# Substitutions in a minibinder against a cyanobacterial DUF29 protein

The target was a DUF29 domain-containing protein from Cyanophyceae.

Target sequence: MYELFELRKCIEAQDYQKALQIVDELEEMSLEDKLNKISSYLLILLTHLIKEQAEGKLTNSWRYSINNSVFQINKINKRRKAGGYYAKKTEVVEMIEEVFDLAVEKASLEAFGGSYNPEQLQKLIDRDSITAKAISLIEVS

Starting binder sequence: DAVEALLDRELAGFTAGEQRYVRDLIEGFRPFPERERLDLTVRLALIANYYFPETEAARRERAAANQ

Predicted structure:
């Protein structure tokens, strides 16, 4: 925790300009971690929405994965006091686009007993429909 | 007292040592106006939540304190 020790040293030296700069840097690092966690849950969410659309069914296990992923994303993304979100809608759309191909790959290992490769599985789904569904489940404005 | 109330709420799940560390940081900003200290309290509590990872014991203590 080098940055927290540096922050304390700056405060003790009454170097408030540098202290506030360190606070800004620590917030940025904390934001990156939150966004990485949101991205990981988006991967899980998309994987199961793809499987649901491709196979035309929703198992209890898949329903839990969808519901838990949505719950975790909403929990991580909501700013506590100021209101609003750490990732706004446009940023969530970008994150979905970044992980979508990986979600198809992961889904292809599971759907239909793993009998489809990612290119074949993509032909069974509508990327825009999956993306819109994911966005509709997430609390983001 | 608004800062104190906010600290009590924001730090409830932290260990005594972690709470002392964050409270000392906020105290160091005493020359700042109250509005700025309240903002820093929220910001530093969020930062501490990231940097002071929860242990199983800390989670249990926080849950018990909230019952």
């Amino acid at each position: 925790m080098y940055e927290l020790f540096e922050l304390r040293k700056c405060i003790e030296a009454q170097d408030y300009q540098k202290a506030l700069q360190i606070v800004d840097e620590l917030e940025e690092m904390s934001l990156e971690d939150k966004l990485n966690k949101i991205s990981s849950y988006l991967l899980i969410l998309l994987t199961h929405l793809i499987k649901e659309q491709a196979e035309g069914k929703l198992t209890n296990s898949w329903r839990y994965s969808i519901n838990n992923s949505v719950f975790q994303i909403n929990k991580i993304n909501k700013r506590r006091k100021a209101g609003g979100y750490y990732a706004k809608k446009t940023e969530v759309v970008e994150m979905i686009e970044e992980v979508f191909d990986l979600a198809v790959e992961k889904a292809s290992l599971e759907a239909f007993g793993g009998s489809y490769n990612p290119e074949q599985l993509q032909k069974l789904i509508d990327r825009d429909s999956i993306t819109a569904k994911a966005i509709s489940l997430i609390e983001v404005s | 007292d608004a800062v104190e109330a906010l600290l009590d709420r924001e730090l409830a799940g932290f260990t005594a040592g972690e709470q002392r560390y964050v409270r000392d940081l906020i105290e160091g900003f005493r020359p700042f106006p109250e509005r700025e200290r309240l903002d820093l309290t929220v910001r530093l509590a969020l930062i501490a939540n990231y940097y002071f990872p929860e242990t199983e014991a800390a989670r249990r203590e926080r849950a018990a304190a909230n019952q």

Nothing was measured in the lab; every structure and outcome here is a computed prediction.

## Round 1: N49D and T55D

Binder Asn49, in helix 3, and Thr55, in the following loop, both became aspartate. Neither had touched the target consistently. The variant was predicted to bind far better than the start and became the baseline, the design on which further substitutions were made.

The binder shifted, and Asp49 formed a salt bridge with target Arg79 and hydrogen bonds to Tyr86 and the backbone of Arg80, Lys81 and Ala82. Asp55 and binder Glu18 both paired with target Lys81. Negative charge probably suited this basic loop, though the two substitutions shared the credit.

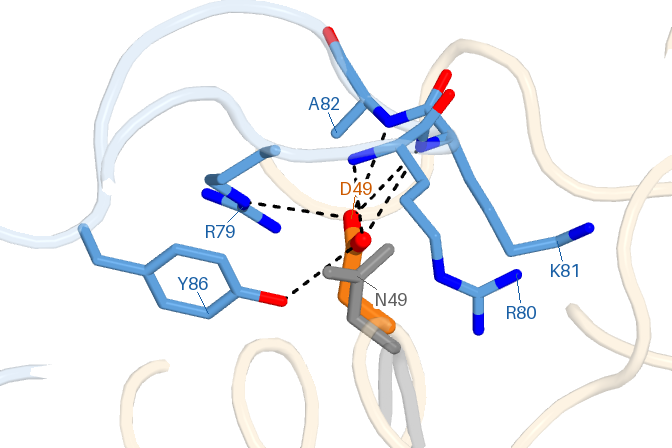
N49D beside target Arg79, Arg80, Lys81, Ala82 and Tyr86, with the old binder laid onto the new pose (old side chain gray, new orange, target residues blue). Each close-up shows one of several predicted models, with close polar atoms joined by dashes; the description keeps to bonds found in a majority of the models.

## Round 2: E10A and D49T

Alanine replaced Glu10 of helix 1, a salt-bridge partner of target Arg79, and threonine replaced the loop-binding Asp49. Predicted binding was far weaker, and the baseline stood. No reliable pose emerged, plausibly because two negative charges facing the basic loop had gone at once.

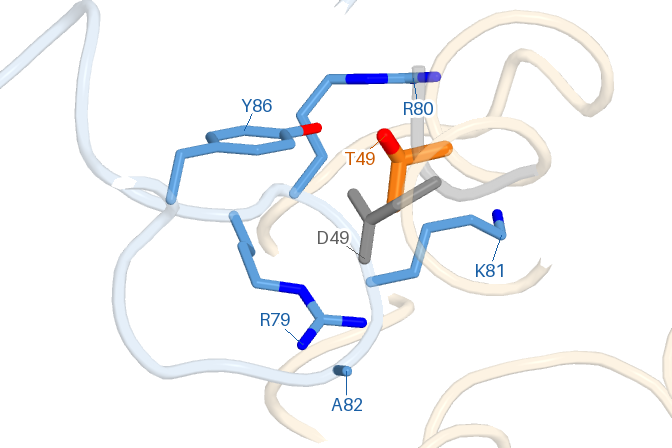
D49T laid onto the earlier design's pose, with target Arg79 to Ala82 and Tyr86.

## Round 3: L40W and Y50Q

Both substitutions lay in helix 3, where Leu40 had rested on target Leu20, and Tyr50 on target Ser30 and Lys34. The pair was predicted to bind far worse and was dropped. The binder could not be placed with confidence, so crowding by tryptophan and loss of the tyrosine ring both remained possible causes.

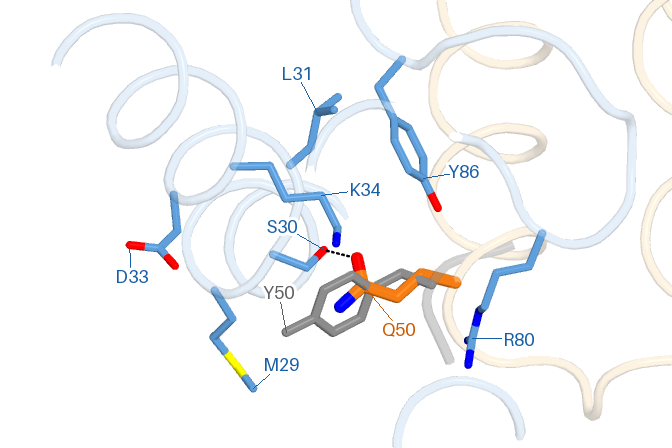
Y50Q with target Met29, Ser30, Leu31, Asp33, Lys34, Arg80 and Tyr86.

## Round 4: A12Y and Y21L

Ala12, in a binder loop, had no lasting target contact. Tyr21, in helix 2, had packed against target Leu4 and Arg8 and hydrogen-bonded to the backbone of Leu4 and Phe5. Predicted binding was about the same after both substitutions, so the baseline was retained.

Tyr12 made no lasting contact either. Leu21 lost the hydrogen bonds but lay against target Leu4, Phe5 and Arg8, suggesting that nonpolar packing was enough here.

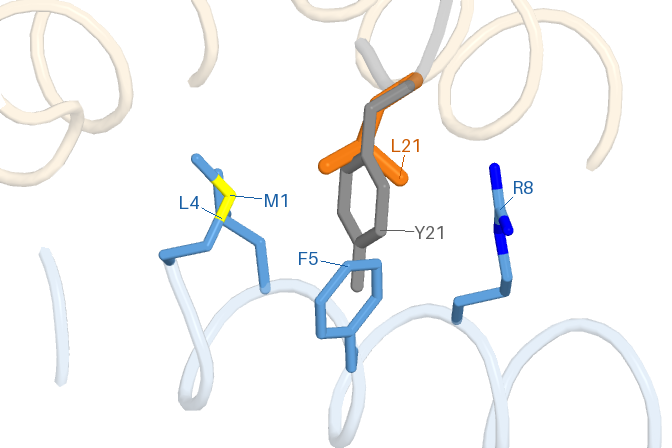
Y21L with target Met1, Leu4, Phe5 and Arg8.

## Round 5: F32L and L46R

Binder loop residue Phe32, which touched target Tyr16 and Leu20, became leucine. Leu46 of helix 3, which touched target Arg79 and Tyr86, became arginine. This design was predicted to bind better and took over as the baseline.

Leu32 kept both contacts, while Arg46 packed against target Arg79 despite their like charges. Binder Tyr51 gained a hydrogen bond to the target's Leu26 backbone, and Glu10 lost its salt bridge. These contacts did not clearly explain the gain or assign it to either substitution.

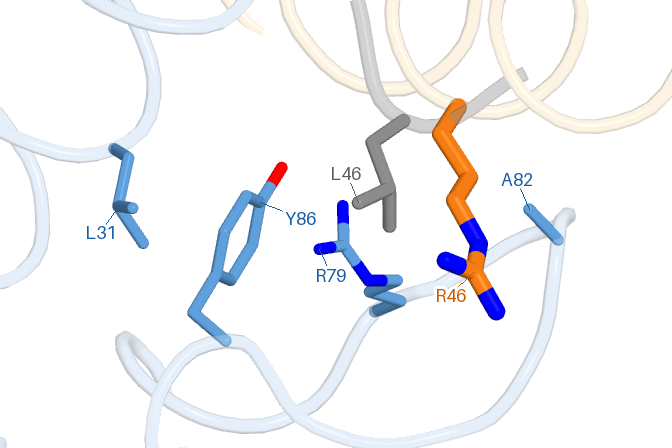
L46R with target Leu31, Arg79, Ala82 and Tyr86.

## Round 6: R46F and Y51F

Phenylalanine replaced two helix 3 residues: Arg46, beside target Arg79, and Tyr51, which touched target Glu3 and Leu26. Predicted binding was weaker, and neither substitution was kept.

Phe46 packed against target Arg79 and Tyr86. Phe51 added target Met29 to its contacts but, lacking a hydroxyl, could not bond to the Leu26 backbone. That loss may have contributed, as may the removal of Arg46.

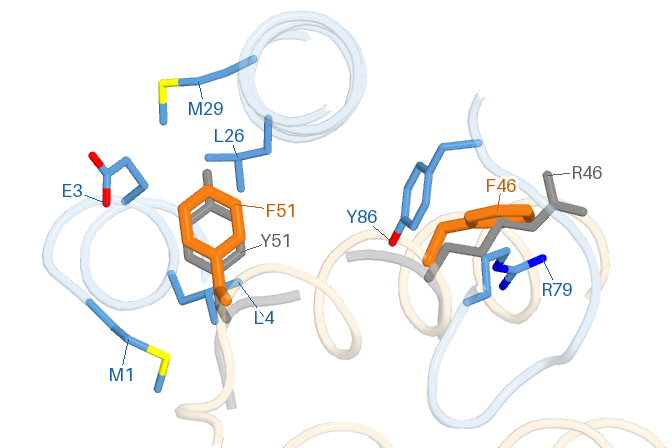
Y51F and R46F with target Met1, Glu3, Leu4, Leu26, Met29, Arg79 and Tyr86.

## Round 7: R46K and E54Y

Arg46, still against target Arg79, became lysine, and loop residue Glu54, with no consistent target contact, became tyrosine. The result was predicted to bind far worse and was set aside.

Lys46 left target Arg79 for Tyr86, hydrogen-bonding to its backbone, and Tyr54 found no partner. Positive charge alone may not have reproduced arginine's role, but the loss of an acid near the basic loop could also have mattered.

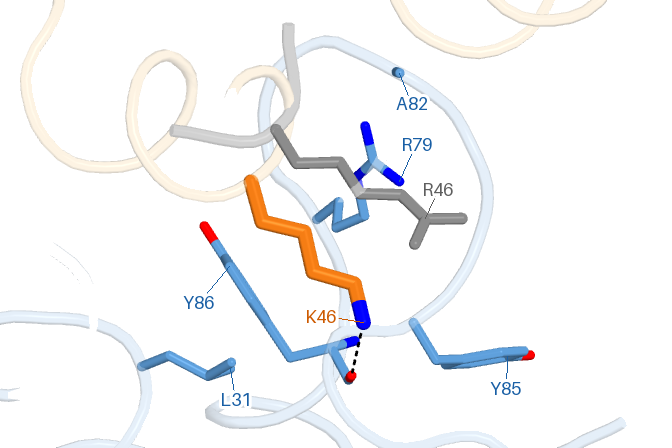
R46K with target Leu31, Arg79, Ala82, Tyr85 and Tyr86.

## Round 8: F14Y

Phe14, in the loop after helix 1, had leaned on target Lys81 and now received a hydroxyl. Predicted binding was stronger, and Tyr14 joined the baseline.

The ring stayed on target Lys81, which gained a salt bridge with binder Asp49, and binder Arg43 reached target Val23. The hydroxyl showed no hydrogen bond to the target, so its benefit may have been indirect.

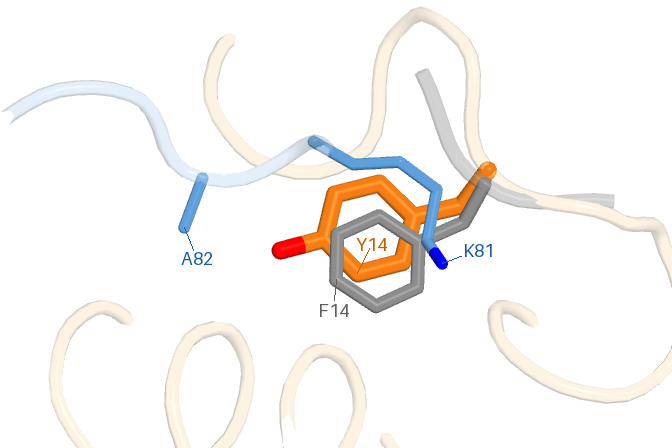
F14Y with target Lys81 and Ala82.

## Round 9: Y50F and E54D

Tyr50 had packed against target Ser30, Asp33 and Lys34 and hydrogen-bonded to Asp33; Glu54 by now touched target Arg80. One lost its hydroxyl and the other was shortened. The variant was predicted to bind far worse, leaving the baseline unchanged.

Phe50 retained only target Ser30, Asp54 hardly reached Arg80, and binder Asp49 lost its salt bridge to Lys81. Both the hydroxyl and glutamate's reach may have helped hold this polar region together.

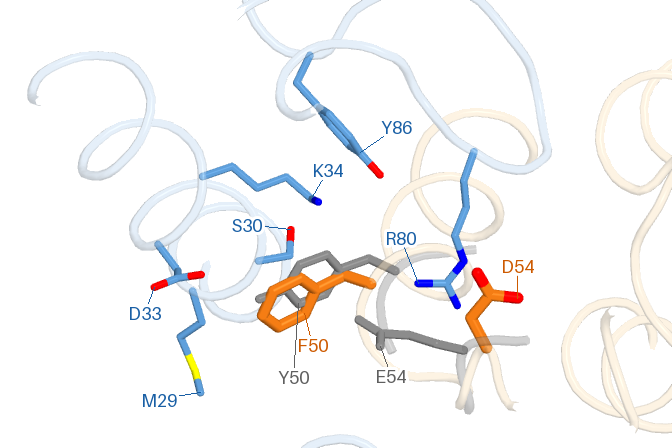
Y50F and E54D with target Met29, Ser30, Asp33, Lys34, Arg80 and Tyr86.

## Round 10: L25N and G28N

Asparagine went into two helix 2 positions. Leu25 had nestled against target Leu7, Arg8 and Ile11, and Gly28 had hydrogen-bonded through its backbone to target Tyr16. Predicted binding was far weaker, and the pair was discarded. No dependable pose was found. A polar amide probably suited Leu25's largely hydrophobic site poorly, and position 28 may have lacked room for a side chain.

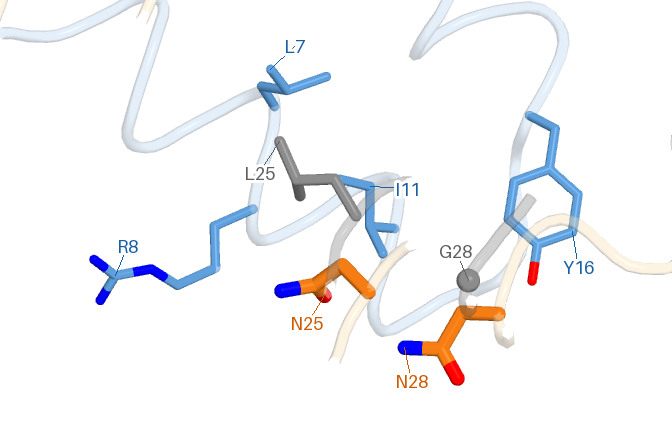
L25N and G28N with target Leu7, Arg8, Ile11 and Tyr16.

## Round 11: A48F

Ala48, in helix 3, had made no regular contact with the target. With phenylalanine there, the binder was predicted to bind far worse, so alanine stayed.

The ring reached target Leu4, but binder Arg43 and Ile47 both lost target Val23. The added bulk may have disturbed how helix 3 sat on the target.

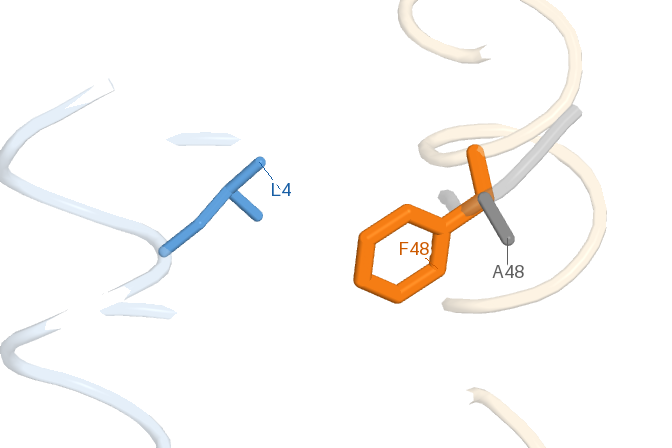
A48F with target Leu4.

## Round 12: Y14F and R46L

Tyr14, on target Lys81, and Arg46, on target Arg79, reverted to their starting residues. Predicted binding was far weaker, and the baseline held.

Phe14 still touched target Lys81, and Leu46 touched Arg79 and Tyr86. However, binder Asp49 lost its Lys81 salt bridge and Tyr51 its bond to the Leu26 backbone. This agreed with rounds 5 and 8, and hinted that positions 14 and 46 supported neighboring contacts.

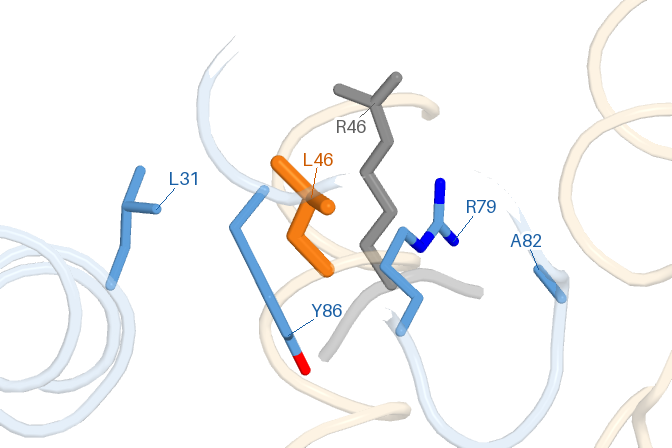
R46L with target Leu31, Arg79, Ala82 and Tyr86.

## Round 13: D49E and Y50H

Asp49, bonded to the target's Arg80 to Ala82 backbone and paired with Arg80 and Lys81, was lengthened to glutamate. Tyr50, hydrogen-bonded to target Asp33, became histidine. This combination was predicted to bind far worse and was not kept.

The pose moved. Glu49 held only target Arg80, without the backbone bonds, while His50 kept the Asp33 bond but lost Lys34. Glutamate was probably too long for the loop, though histidine may have shared the blame.

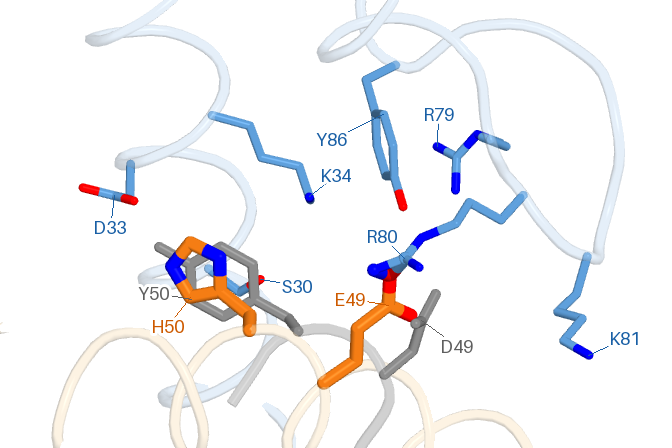
D49E and Y50H with target Ser30, Asp33, Lys34, Arg79, Arg80, Lys81 and Tyr86.

## Round 14: L40W

Leu40, seated on target Leu20 and Val23, became tryptophan, this time alone. Predicted binding was far weaker, and leucine remained.

Trp40 additionally touched target Ala19, but the binder shifted: Tyr14 and Glu18 lost target Lys81, and Leu25 lost target Ile11. The indole was probably too large for this site, consistent with round 3.

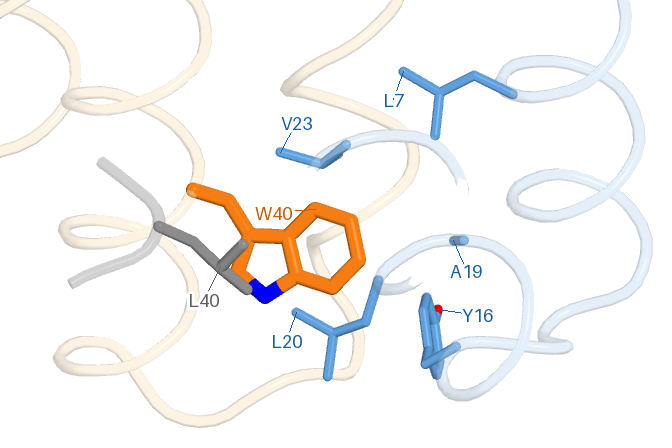
L40W with target Leu7, Tyr16, Ala19, Leu20 and Val23.

## Round 15: F29W and E61I

Phe29 of helix 2 had lain among target Ile11, Tyr16, Ala19 and Leu20, whereas Glu61 of helix 4 had no settled contact. With tryptophan and isoleucine in their places, the design was predicted to bind far worse and went no further.

Trp29 traded target Tyr16 for Val23, and the displaced binder lost its Tyr14 and Glu18 contacts with target Lys81. Ile61 stayed off the interface, making the larger ring the likelier, though unproven, cause.

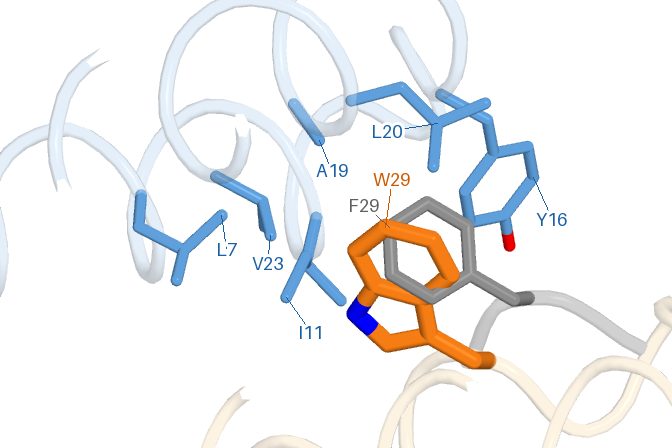
F29W with target Leu7, Ile11, Tyr16, Ala19, Leu20 and Val23.

## Round 16: F52R and E61Y

Loop residue Phe52, whose backbone hydrogen-bonded to target Arg80, became arginine, and the non-contacting Glu61 became tyrosine. Predicted binding was far weaker, so both were rejected.

Arg52 lay against target Arg80 without that bond, binder Asp49 lost its Lys81 salt bridge, and Tyr61 gained no contact. Charge repulsion was a plausible cause, although Arg46 showed that an arginine could be tolerated elsewhere along the target loop.

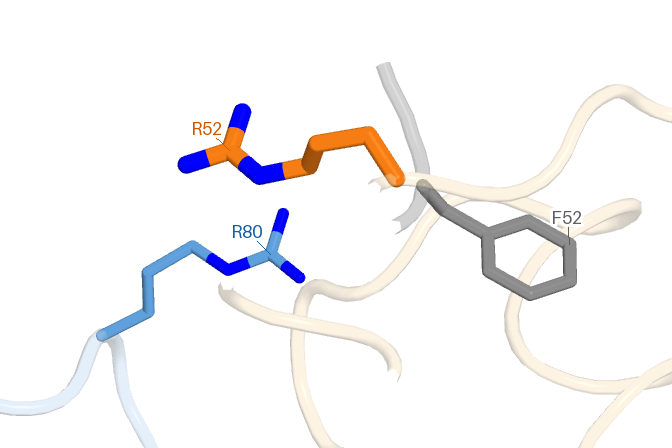
F52R with target Arg80.

## Round 17: D49N

Asp49, with its salt bridges and backbone bonds to the target loop, became the similarly sized but neutral asparagine. This single substitution was predicted to bind far worse, and aspartate was retained.

The binder moved, leaving Asn49 only grazing target Lys34, while Tyr14 and Glu18 lost target Lys81. The carboxylate therefore appeared to anchor the pose.

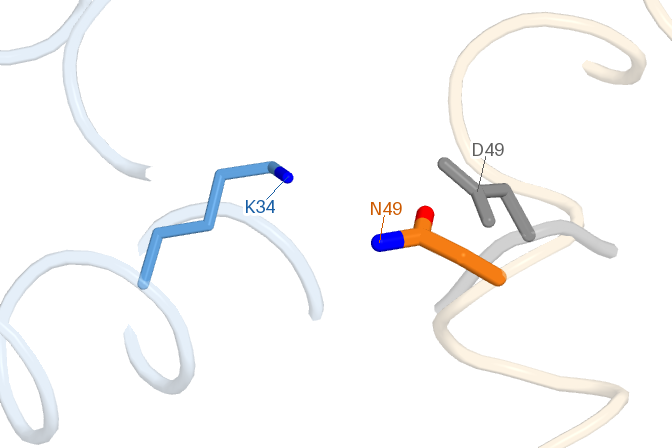
D49N with target Lys34, the old binder laid onto the new pose.

## Round 18: Y14F and D49N

Tyr14, on target Lys81, lost its hydroxyl, and the loop-binding Asp49 again lost its charge. Predicted binding was far weaker, and the baseline did not change.

In a shifted pose, Phe14 merely brushed target Arg80. Asn49 hydrogen-bonded to that arginine but lost the rest of the loop, suggesting again that an amide could not replace the carboxylate.

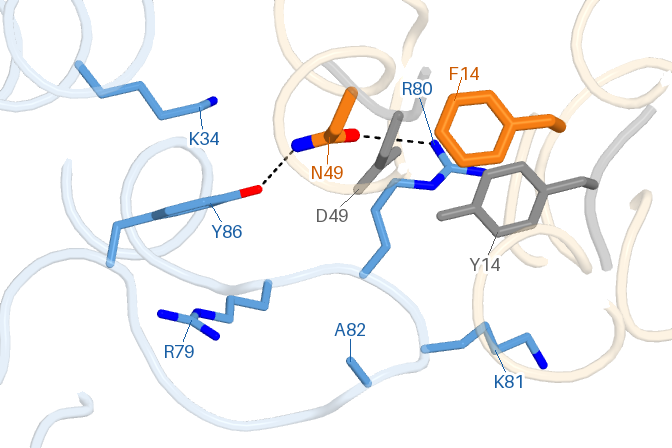
D49N and Y14F with target Lys34, Arg79 to Ala82 and Tyr86.

## The final design and what the target wants

The best design came from round 8 and carried F14Y, F32L, L46R, N49D and T55D. It was predicted to bind far better than the start, with a confidently modelled interface.

Final binder sequence: DAVEALLDRELAGYTAGEQRYVRDLIEGFRPLPERERLDLTVRLARIADYYFPEDEAARRERAAANQ

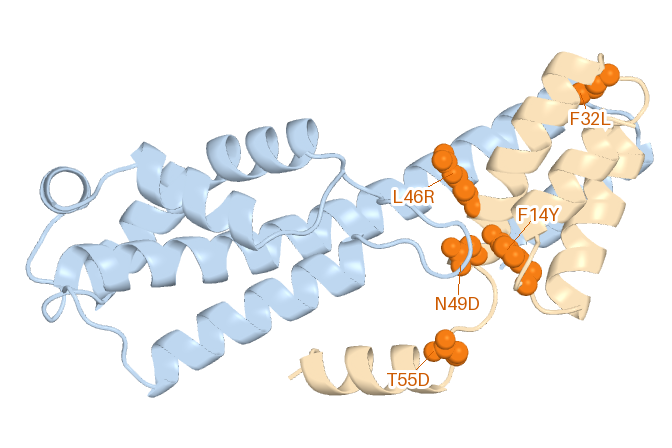
The final complex, with the target pale blue, the binder pale orange and side chains that differ from the start as orange spheres.

At the target's basic loop, Arg79 to Ala82, the predictions favored a short acid at binder position 49, able to bond to the backbone and pair with Arg80 and Lys81. Tyr14 and Glu18 supported it at Lys81. Arginine at 46 and tyrosines at 50 and 51, the latter two bonding to target Asp33 and the Leu26 backbone, were also preferred, though only tested in paired substitutions.

On the target's helical face, around Leu7, Ile11, Tyr16, Leu20 and Val23, the predictions favored nonpolar side chains of fitting size: binder Leu25, Phe29, Leu40 and Ile47, with Arg43 bridging to target Asp24 and Glu27. Position 21 accepted tyrosine or leucine.

The predictions argued most clearly against neutralizing Asp49 or adding bulk at 40 or 48. Paired substitutions also cautioned against glutamate at 49, tryptophan at 29, asparagine at 25 and 28, and arginine at 52.